# Fitting a helical minibinder to an OspC effector

The site on this target, an OspC family type III secretion effector from Enterobacteriaceae, mixes aromatic and methionine side chains with charged ones, on both helices and loops. The chemical problem is to cover the greasy surface without stranding polar groups away from water.

Target: DKKIACHALIFSIAHAKDDIAFYILSKFNFSKEDIVEMDKMGKNMYYDMYDIEYLLSRKNASHKILEYFINQKLVDVNNKFKKVNRGETMLDNAVKYNNIEMIELLLKYGAASKKIE

Starting binder: MSYEELREKMKELIKEFVESGSEDDSELAEKVMALKDEVVELSGGDFIAFLEMIKEAVDAEELTDELKEIILDFMDDVSGEFVDEVLEQYLRKL

Folding the sequences together gives this model.
Amino acid sequence: DKKIACHALIFSIAHAKDDIAFYILSKFNFSKEDIVEMDKMGKNMYYDMYDIEYLLSRKNASHKILEYFINQKLVDVNNKFKKVNRGETMLDNAVKYNNIEMIELLLKYGAASKKIE
Amino acid sequence: MSYEELREKMKELIKEFVESGSEDDSELAEKVMALKDEVVELSGGDFIAFLEMIKEAVDAEELTDELKEIILDFMDDVSGEFVDEVLEQYLRKL
């Protein structure tokens, strides 16, 4: 059931459980449309409170999961959060939490500093 | 404790705290966290239904930022344990 798998994927991302997240990703084909429409698959405070980009880059987040999402074109490295911490980006989170691997990853894929305003 | 009992207990906690107007969020946090052990024992389907019920209860009330944070912290705790123990077992059936 893809709806249940979407919930499980989000929880795995939120808790940086690489093995579980990649297992789910290997068993289900999530399109970008699936990711964008995740909040329509179930009523969950995570979907209401958090953009997927926020979860992918929050404290202790896995840069390995994020790289997969970028490579599969499931997220745009420069999207601004629309929910919690609205207007910030994944790079802002990576810098805030001093996640060096994630900073290097995001810059590699073209993330821009928010101060470019 | 059954899913139905957990559902009603959580809804009553949220409503009671909102209606009391209490600023003592440590008492609410204790009562909410006391449900953790019961929630993590739910089946995968019941666990998901419980999370959806929490969202509906939160949407039905005008919650303070403090209450939202307590509920979100609870959600983080139970989803983490769900992933580590119950959800892994549930996913093997998919």

All structures and binding effects here are computed estimates that only experiments could confirm. Each mutant is made from, and compared with, the best design so far.

## 1. Lysine 55 to arginine, alanine 57 to glycine, aspartate 76 to phenylalanine

The starting binder has no reliable placement, so these residues have no known partners. With the three swaps, predicted binding improves, and all are carried forward.

Phe76 lies against target Ala14, Leu55 and Arg58, Arg55 grazes target Lys43, and Gly57 makes no lasting contact. This mutant alone cannot apportion credit.

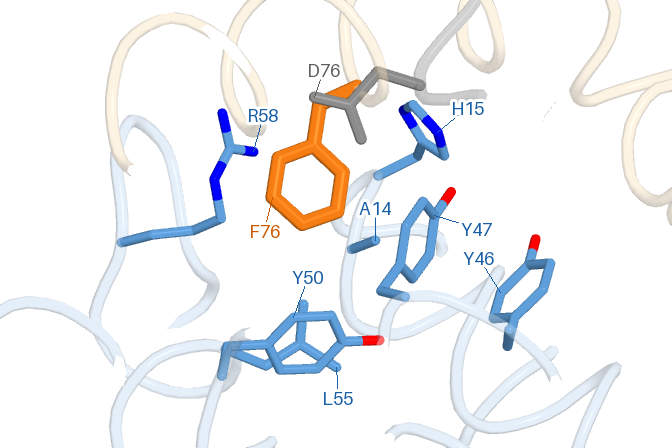
Aspartate 76 to phenylalanine near target Ala14, Leu55 and Arg58, with the old side chain gray, the new orange and target residues blue. Each close-up shows one of several predicted models, with close polar atoms joined by dashes; some don't hold up in repeat predictions, and the text doesn't count them.

## 2. Isoleucine 48 to phenylalanine

Ile48, in helix 3, only brushes target Met45. The computed binding verdict is steady, and the swap is not kept.

The ring rests on target Asn44, while target Tyr46 trades binder Leu51 for Ile54 and Arg55. Contacts seem to be reshuffled without net gain.

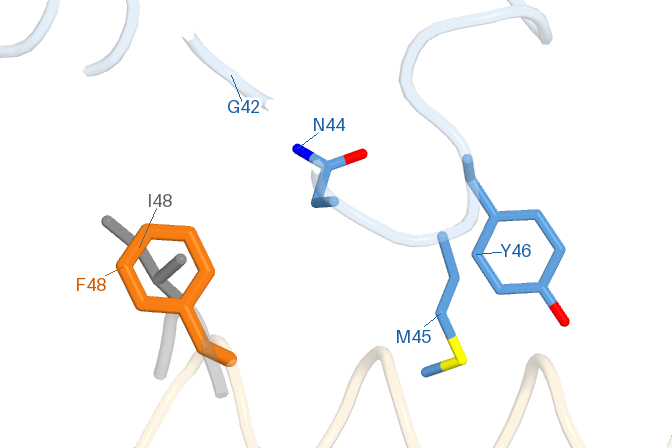
Isoleucine 48 to phenylalanine near target Asn44 and Met45.

## 3. Leucine 51 to isoleucine

Leu51, also in helix 3, sits against target Tyr46 and Tyr47. The mutant is predicted to associate about as readily, so leucine stays.

Ile51 meets target Met45 instead, plausibly exchanging one hydrophobic contact for another.

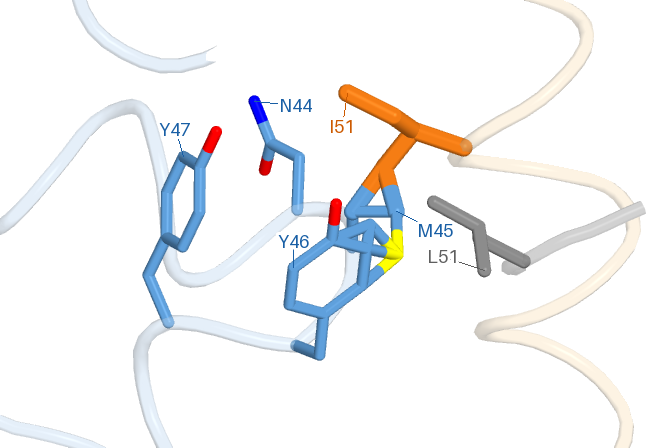
Leucine 51 to isoleucine near target Met45, Tyr46 and Tyr47.

## 4. Isoleucine 48 to threonine, serine 79 to arginine, leucine 94 to glutamine

Ile48 skims target Met45, Ser79 touches target Phe11 and hydrogen-bonds to His15, and the terminal Leu94 covers target Ile4, Ala5 and Phe28. These swaps leave a weaker predicted binder and are dropped.

No dependable pose remains. Lost hydrophobic cover or crowding by arginine could each be responsible.

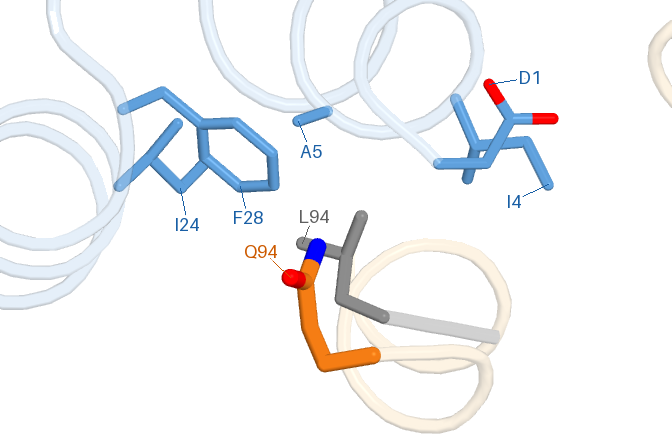
Leucine 94 to glutamine near target Ile4, Ala5 and Phe28.

## 5. Glutamate 52 to valine, phenylalanine 82 to asparagine, aspartate 84 to asparagine

Glu52 has no regular partner, Phe82 grazes target Phe11, and Asp84 forms a salt bridge with target Lys17. Predicted affinity is reduced, and none is kept.

The placement becomes uncertain. Neutralizing Asp84 may contribute, but its effect is not isolated.

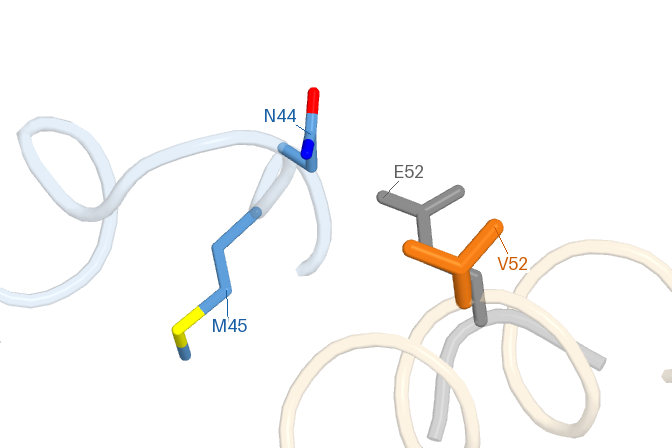
Glutamate 52 to valine near target Asn44 and Met45.

## 6. Phenylalanine 76 to aspartate

Phe76, in helix 4, contacts target Ala14, Leu55 and Arg58. With the original aspartate back, predicted binding improves greatly, making this the best design so far.

Asp76 hydrogen-bonds to target Tyr46 and forms a salt bridge with Arg58, partners that probably suit a carboxylate better than a ring. Binder Leu51 shifts onto target Phe11 and Met45, and Arg55 reaches target Met49. The first mutant's gain evidently came from Arg55, Gly57 or both, despite Phe76.

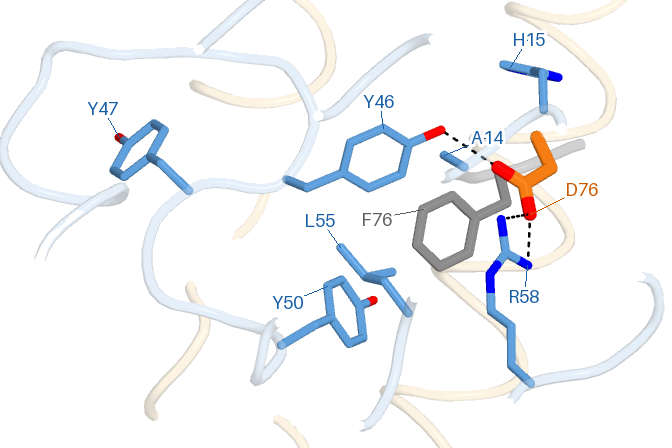
Phenylalanine 76 to aspartate near target Tyr46 and Arg58.

## 7. Leucine 87 to tyrosine

Leu87, in helix 5, nestles among target Phe11, Lys17 and Ile20. The computed verdict is much worse binding, so leucine stays.

Of those partners, Tyr87 keeps only Ile20, and binder Val83 loses target His15. The larger, rigid ring probably disturbs the seating of the helix.

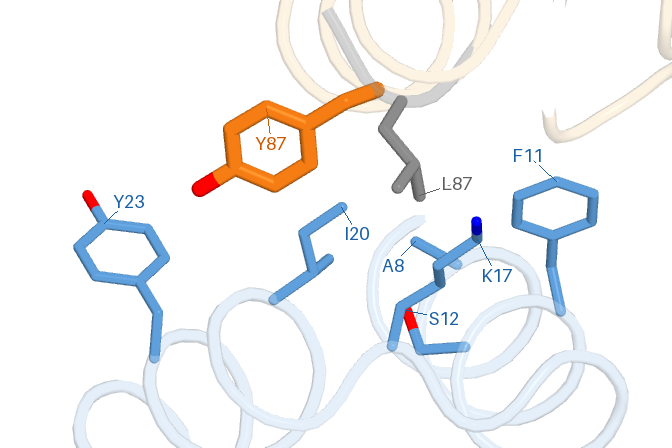
Leucine 87 to tyrosine near target Phe11, Lys17 and Ile20.

## 8. Leucine 67 to lysine

Leu67, in helix 4, makes no sustained target contact. The mutant is predicted to associate far less readily and is discarded.

Lys67 has no target partner either, yet binder Leu51 and Met75 both leave target Met45. Leucine may support the binder's own packing, which a charge would disrupt.

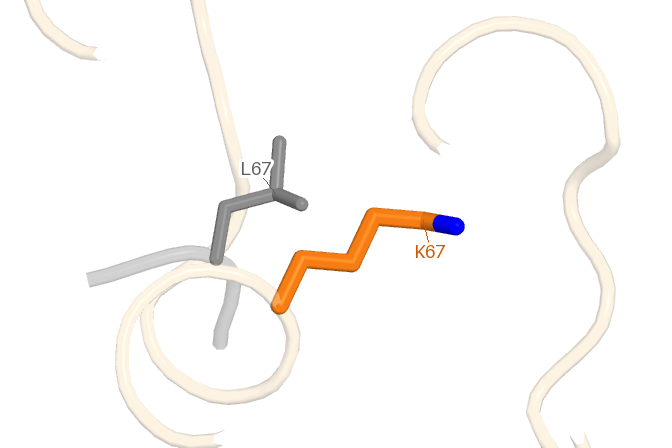
Leucine 67 to lysine, with no target residue close enough to draw.

## 9. Aspartate 25 to tyrosine

Asp25 lies in a binder loop without a steady target partner. Swapping in tyrosine gives a stronger predicted binder, now the best design so far.

Tyr25 also stays clear of the target, although binder Glu69 gains a hydrogen bond to target Tyr54. The contacts do not explain how this distant swap helps.

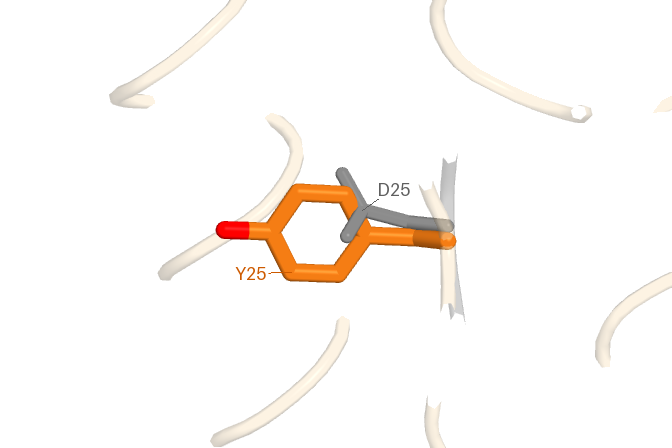
Aspartate 25 to tyrosine, with no target residue close enough to draw.

## 10. Leucine 51 to aspartate, glutamate 69 to leucine, methionine 75 to alanine

Leu51 covers target Phe11 and Met45, which Met75 also helps bury. Glu69 hydrogen-bonds to target Tyr54, Asn85 and Tyr97 and pairs with Lys96. Predicted affinity is sharply reduced, and the swaps are dropped.

Asp51 disengages, Ala75 hardly reaches target Met45, and Leu69 rests on target Val84. Hydrophobic and polar contacts disappear together, so blame cannot be divided here.

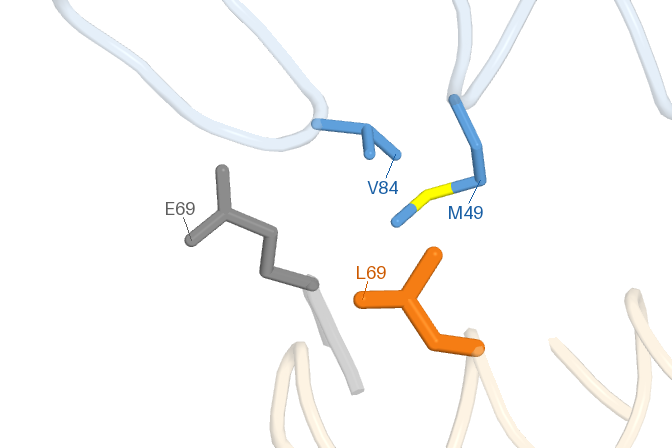
Glutamate 69 to leucine near target Met49 and Val84, with the old binder laid onto the new pose.

## 11. Glutamate 69 to leucine

Glu69, in helix 4, engages the target's Tyr54, Asn85, Lys96 and Tyr97. With this swap alone, predicted binding worsens greatly, so glutamate stays.

Leu69 leans on target Tyr50 and Val84, and binder Arg55 loses target Tyr47. The added packing apparently cannot replace the polar network.

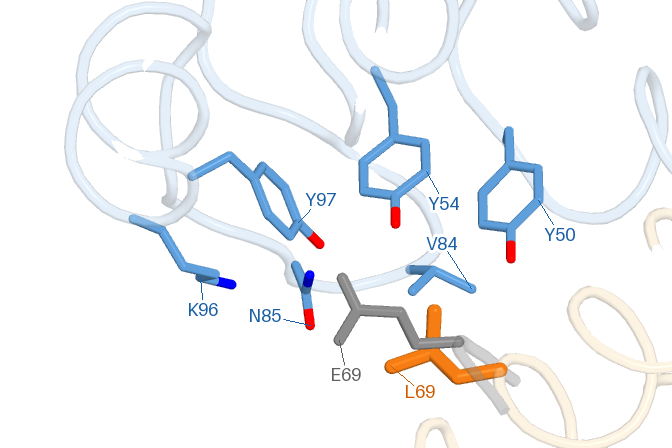
Glutamate 69 to leucine near target Tyr54, Val84, Asn85, Lys96 and Tyr97.

## 12. Leucine 51 to isoleucine

Leu51 now sits on target Phe11 and Met45. The computed binding verdict is steady, and leucine is retained.

Ile51 keeps both partners, while binder Asp84 pairs with target Lys17. Hydrophobic bulk seems to matter more here than branching.

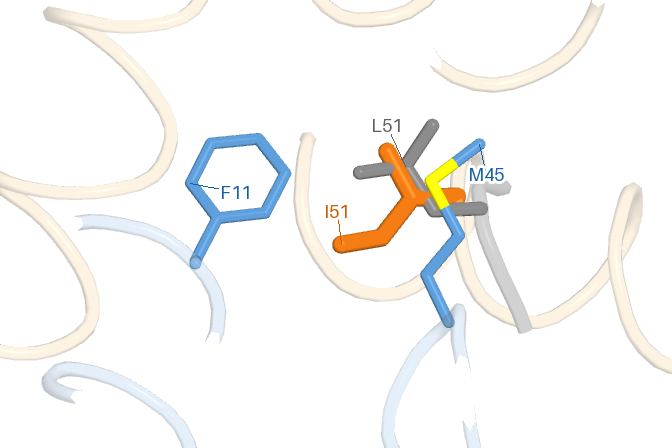
Leucine 51 to isoleucine beside target Phe11 and Met45.

## 13. Serine 79 to methionine

Ser79, in helix 4, fits against target Phe11 and Met45 and hydrogen-bonds to His15. The mutant is predicted to associate less readily and is set aside.

Met79 preserves the packing but loses the hydrogen bond, and binder Asp76 loses its bond to target Tyr46. The missing hydroxyl, the extra bulk or both may be responsible.

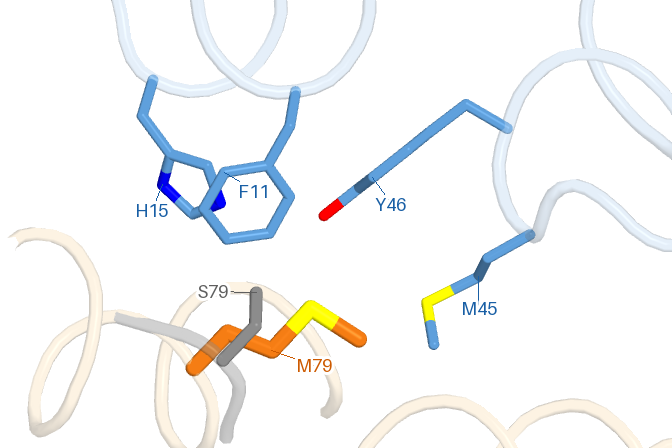
Serine 79 to methionine near target Phe11, His15 and Met45.

## 14. Glutamate 69 to asparagine

Glu69 offers hydrogen bonds plus a salt bridge to target Lys96. Swapping in asparagine leaves an about equally good predicted binder, and glutamate stays.

Asn69 still bonds to target Tyr54 and Asn85 but loses Lys96 and Tyr97. Set beside leucine, this suggests hydrogen bonding matters more than charge.

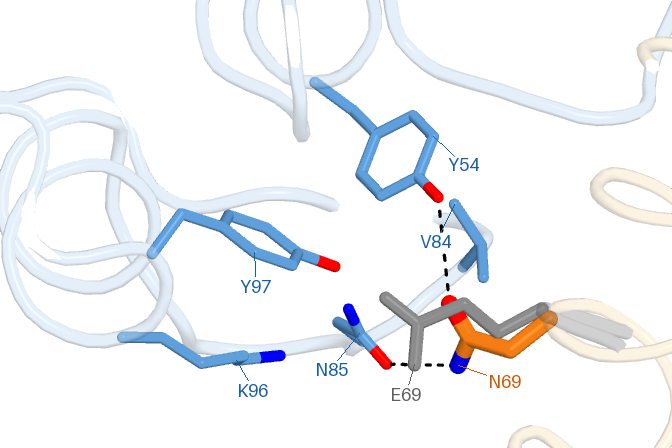
Glutamate 69 to asparagine near target Tyr54, Asn85, Lys96 and Tyr97.

## 15. Alanine 29 to lysine

Ala29, in helix 2, has no lasting target contact. Predicted affinity is essentially unchanged, and the swap is not kept.

Lys29 finds no target partner either, which probably accounts for the indifference.

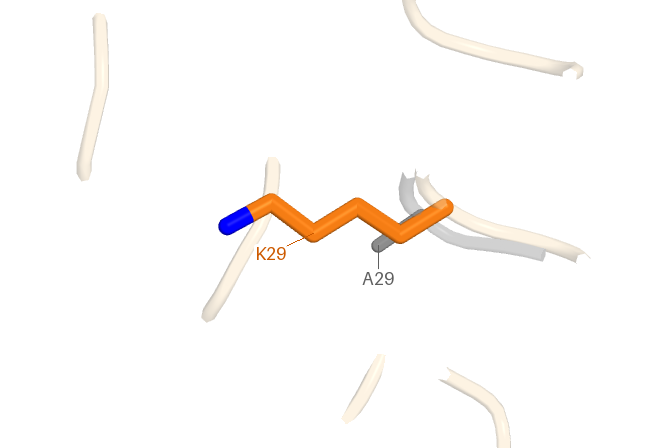
Alanine 29 to lysine, with no target residue close enough to draw.

## 16. Serine 79 to alanine

Ser79 touches target Phe11 and Met45, with a hydrogen bond to His15. Predicted binding worsens greatly, so serine stays.

Ala79 retains only Phe11, and binder Arg55 leaves target Tyr47 and Met49. Since smaller and larger nonpolar replacements both lose ground, the hydroxyl probably matters.

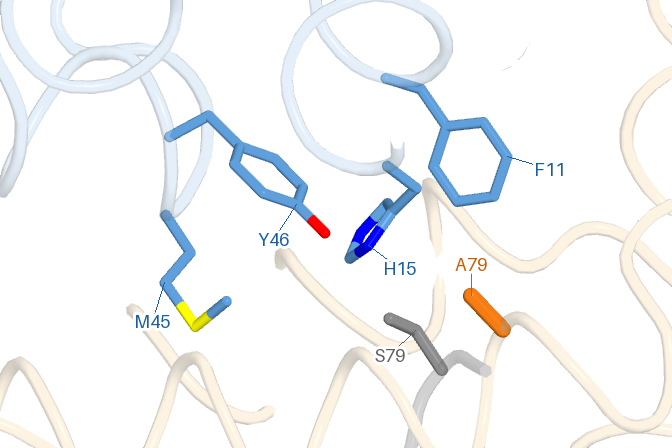
Serine 79 to alanine near target Phe11, His15 and Met45.

## 17. Lysine 93 to leucine

Lys93, in helix 5, lies against target Ile4. The computed verdict is much worse binding, and the swap is dropped.

The complex no longer has a trustworthy pose. Leucine might seem a natural partner for isoleucine, and the contacts do not explain the loss.

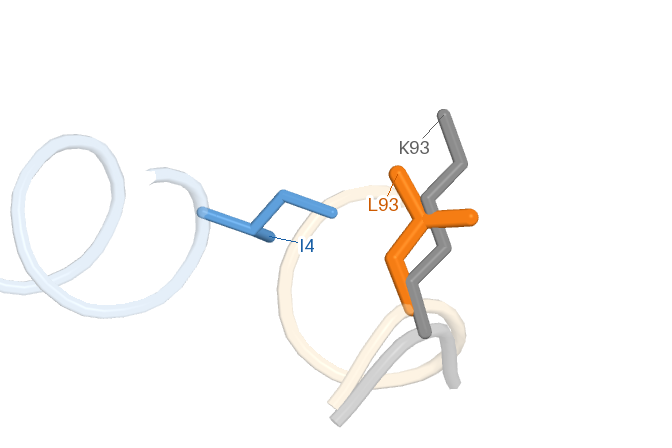
Lysine 93 to leucine near target Ile4.

## What this target wants

The best design overall is mutant 9, which adds Tyr25, Arg55 and Gly57 to the starting binder. It has a confidently modelled interface and far better predicted binding than the start.

Final binder: MSYEELREKMKELIKEFVESGSEDYSELAEKVMALKDEVVELSGGDFIAFLEMIREGVDAEELTDELKEIILDFMDDVSGEFVDEVLEQYLRKL

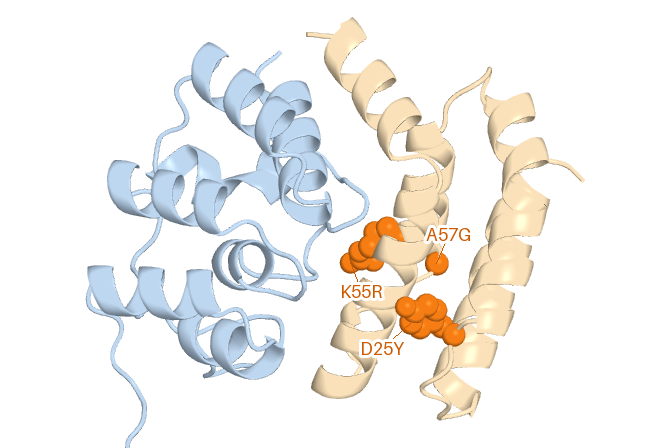
The final complex, target pale blue and binder pale orange, with side chains that differ from the start as orange spheres.

The predictions favor hydrophobic cover over target Phe11 and Met45, with leucine or isoleucine at binder position 51 and leucine at 87. Binder Met75, Val83 and Val86 add to this cover, and Tyr90, Leu91 and Leu94 extend it along the target's N-terminal helices, though none was tested alone. Binder Arg55 lies across target Met45, Tyr47 and Met49.

Along helix 4, the predictions favor matched polar groups: glutamate or asparagine at 69 for target Tyr54 and Asn85, aspartate at 76 for target Tyr46 and Arg58, and serine at 79 for target His15. They also favor keeping binder Tyr25 and Leu67, although neither steadily touches the target. They argue against nonpolar side chains at 69, 76 and 79, tyrosine at 87, lysine at 67 and leucine at 93.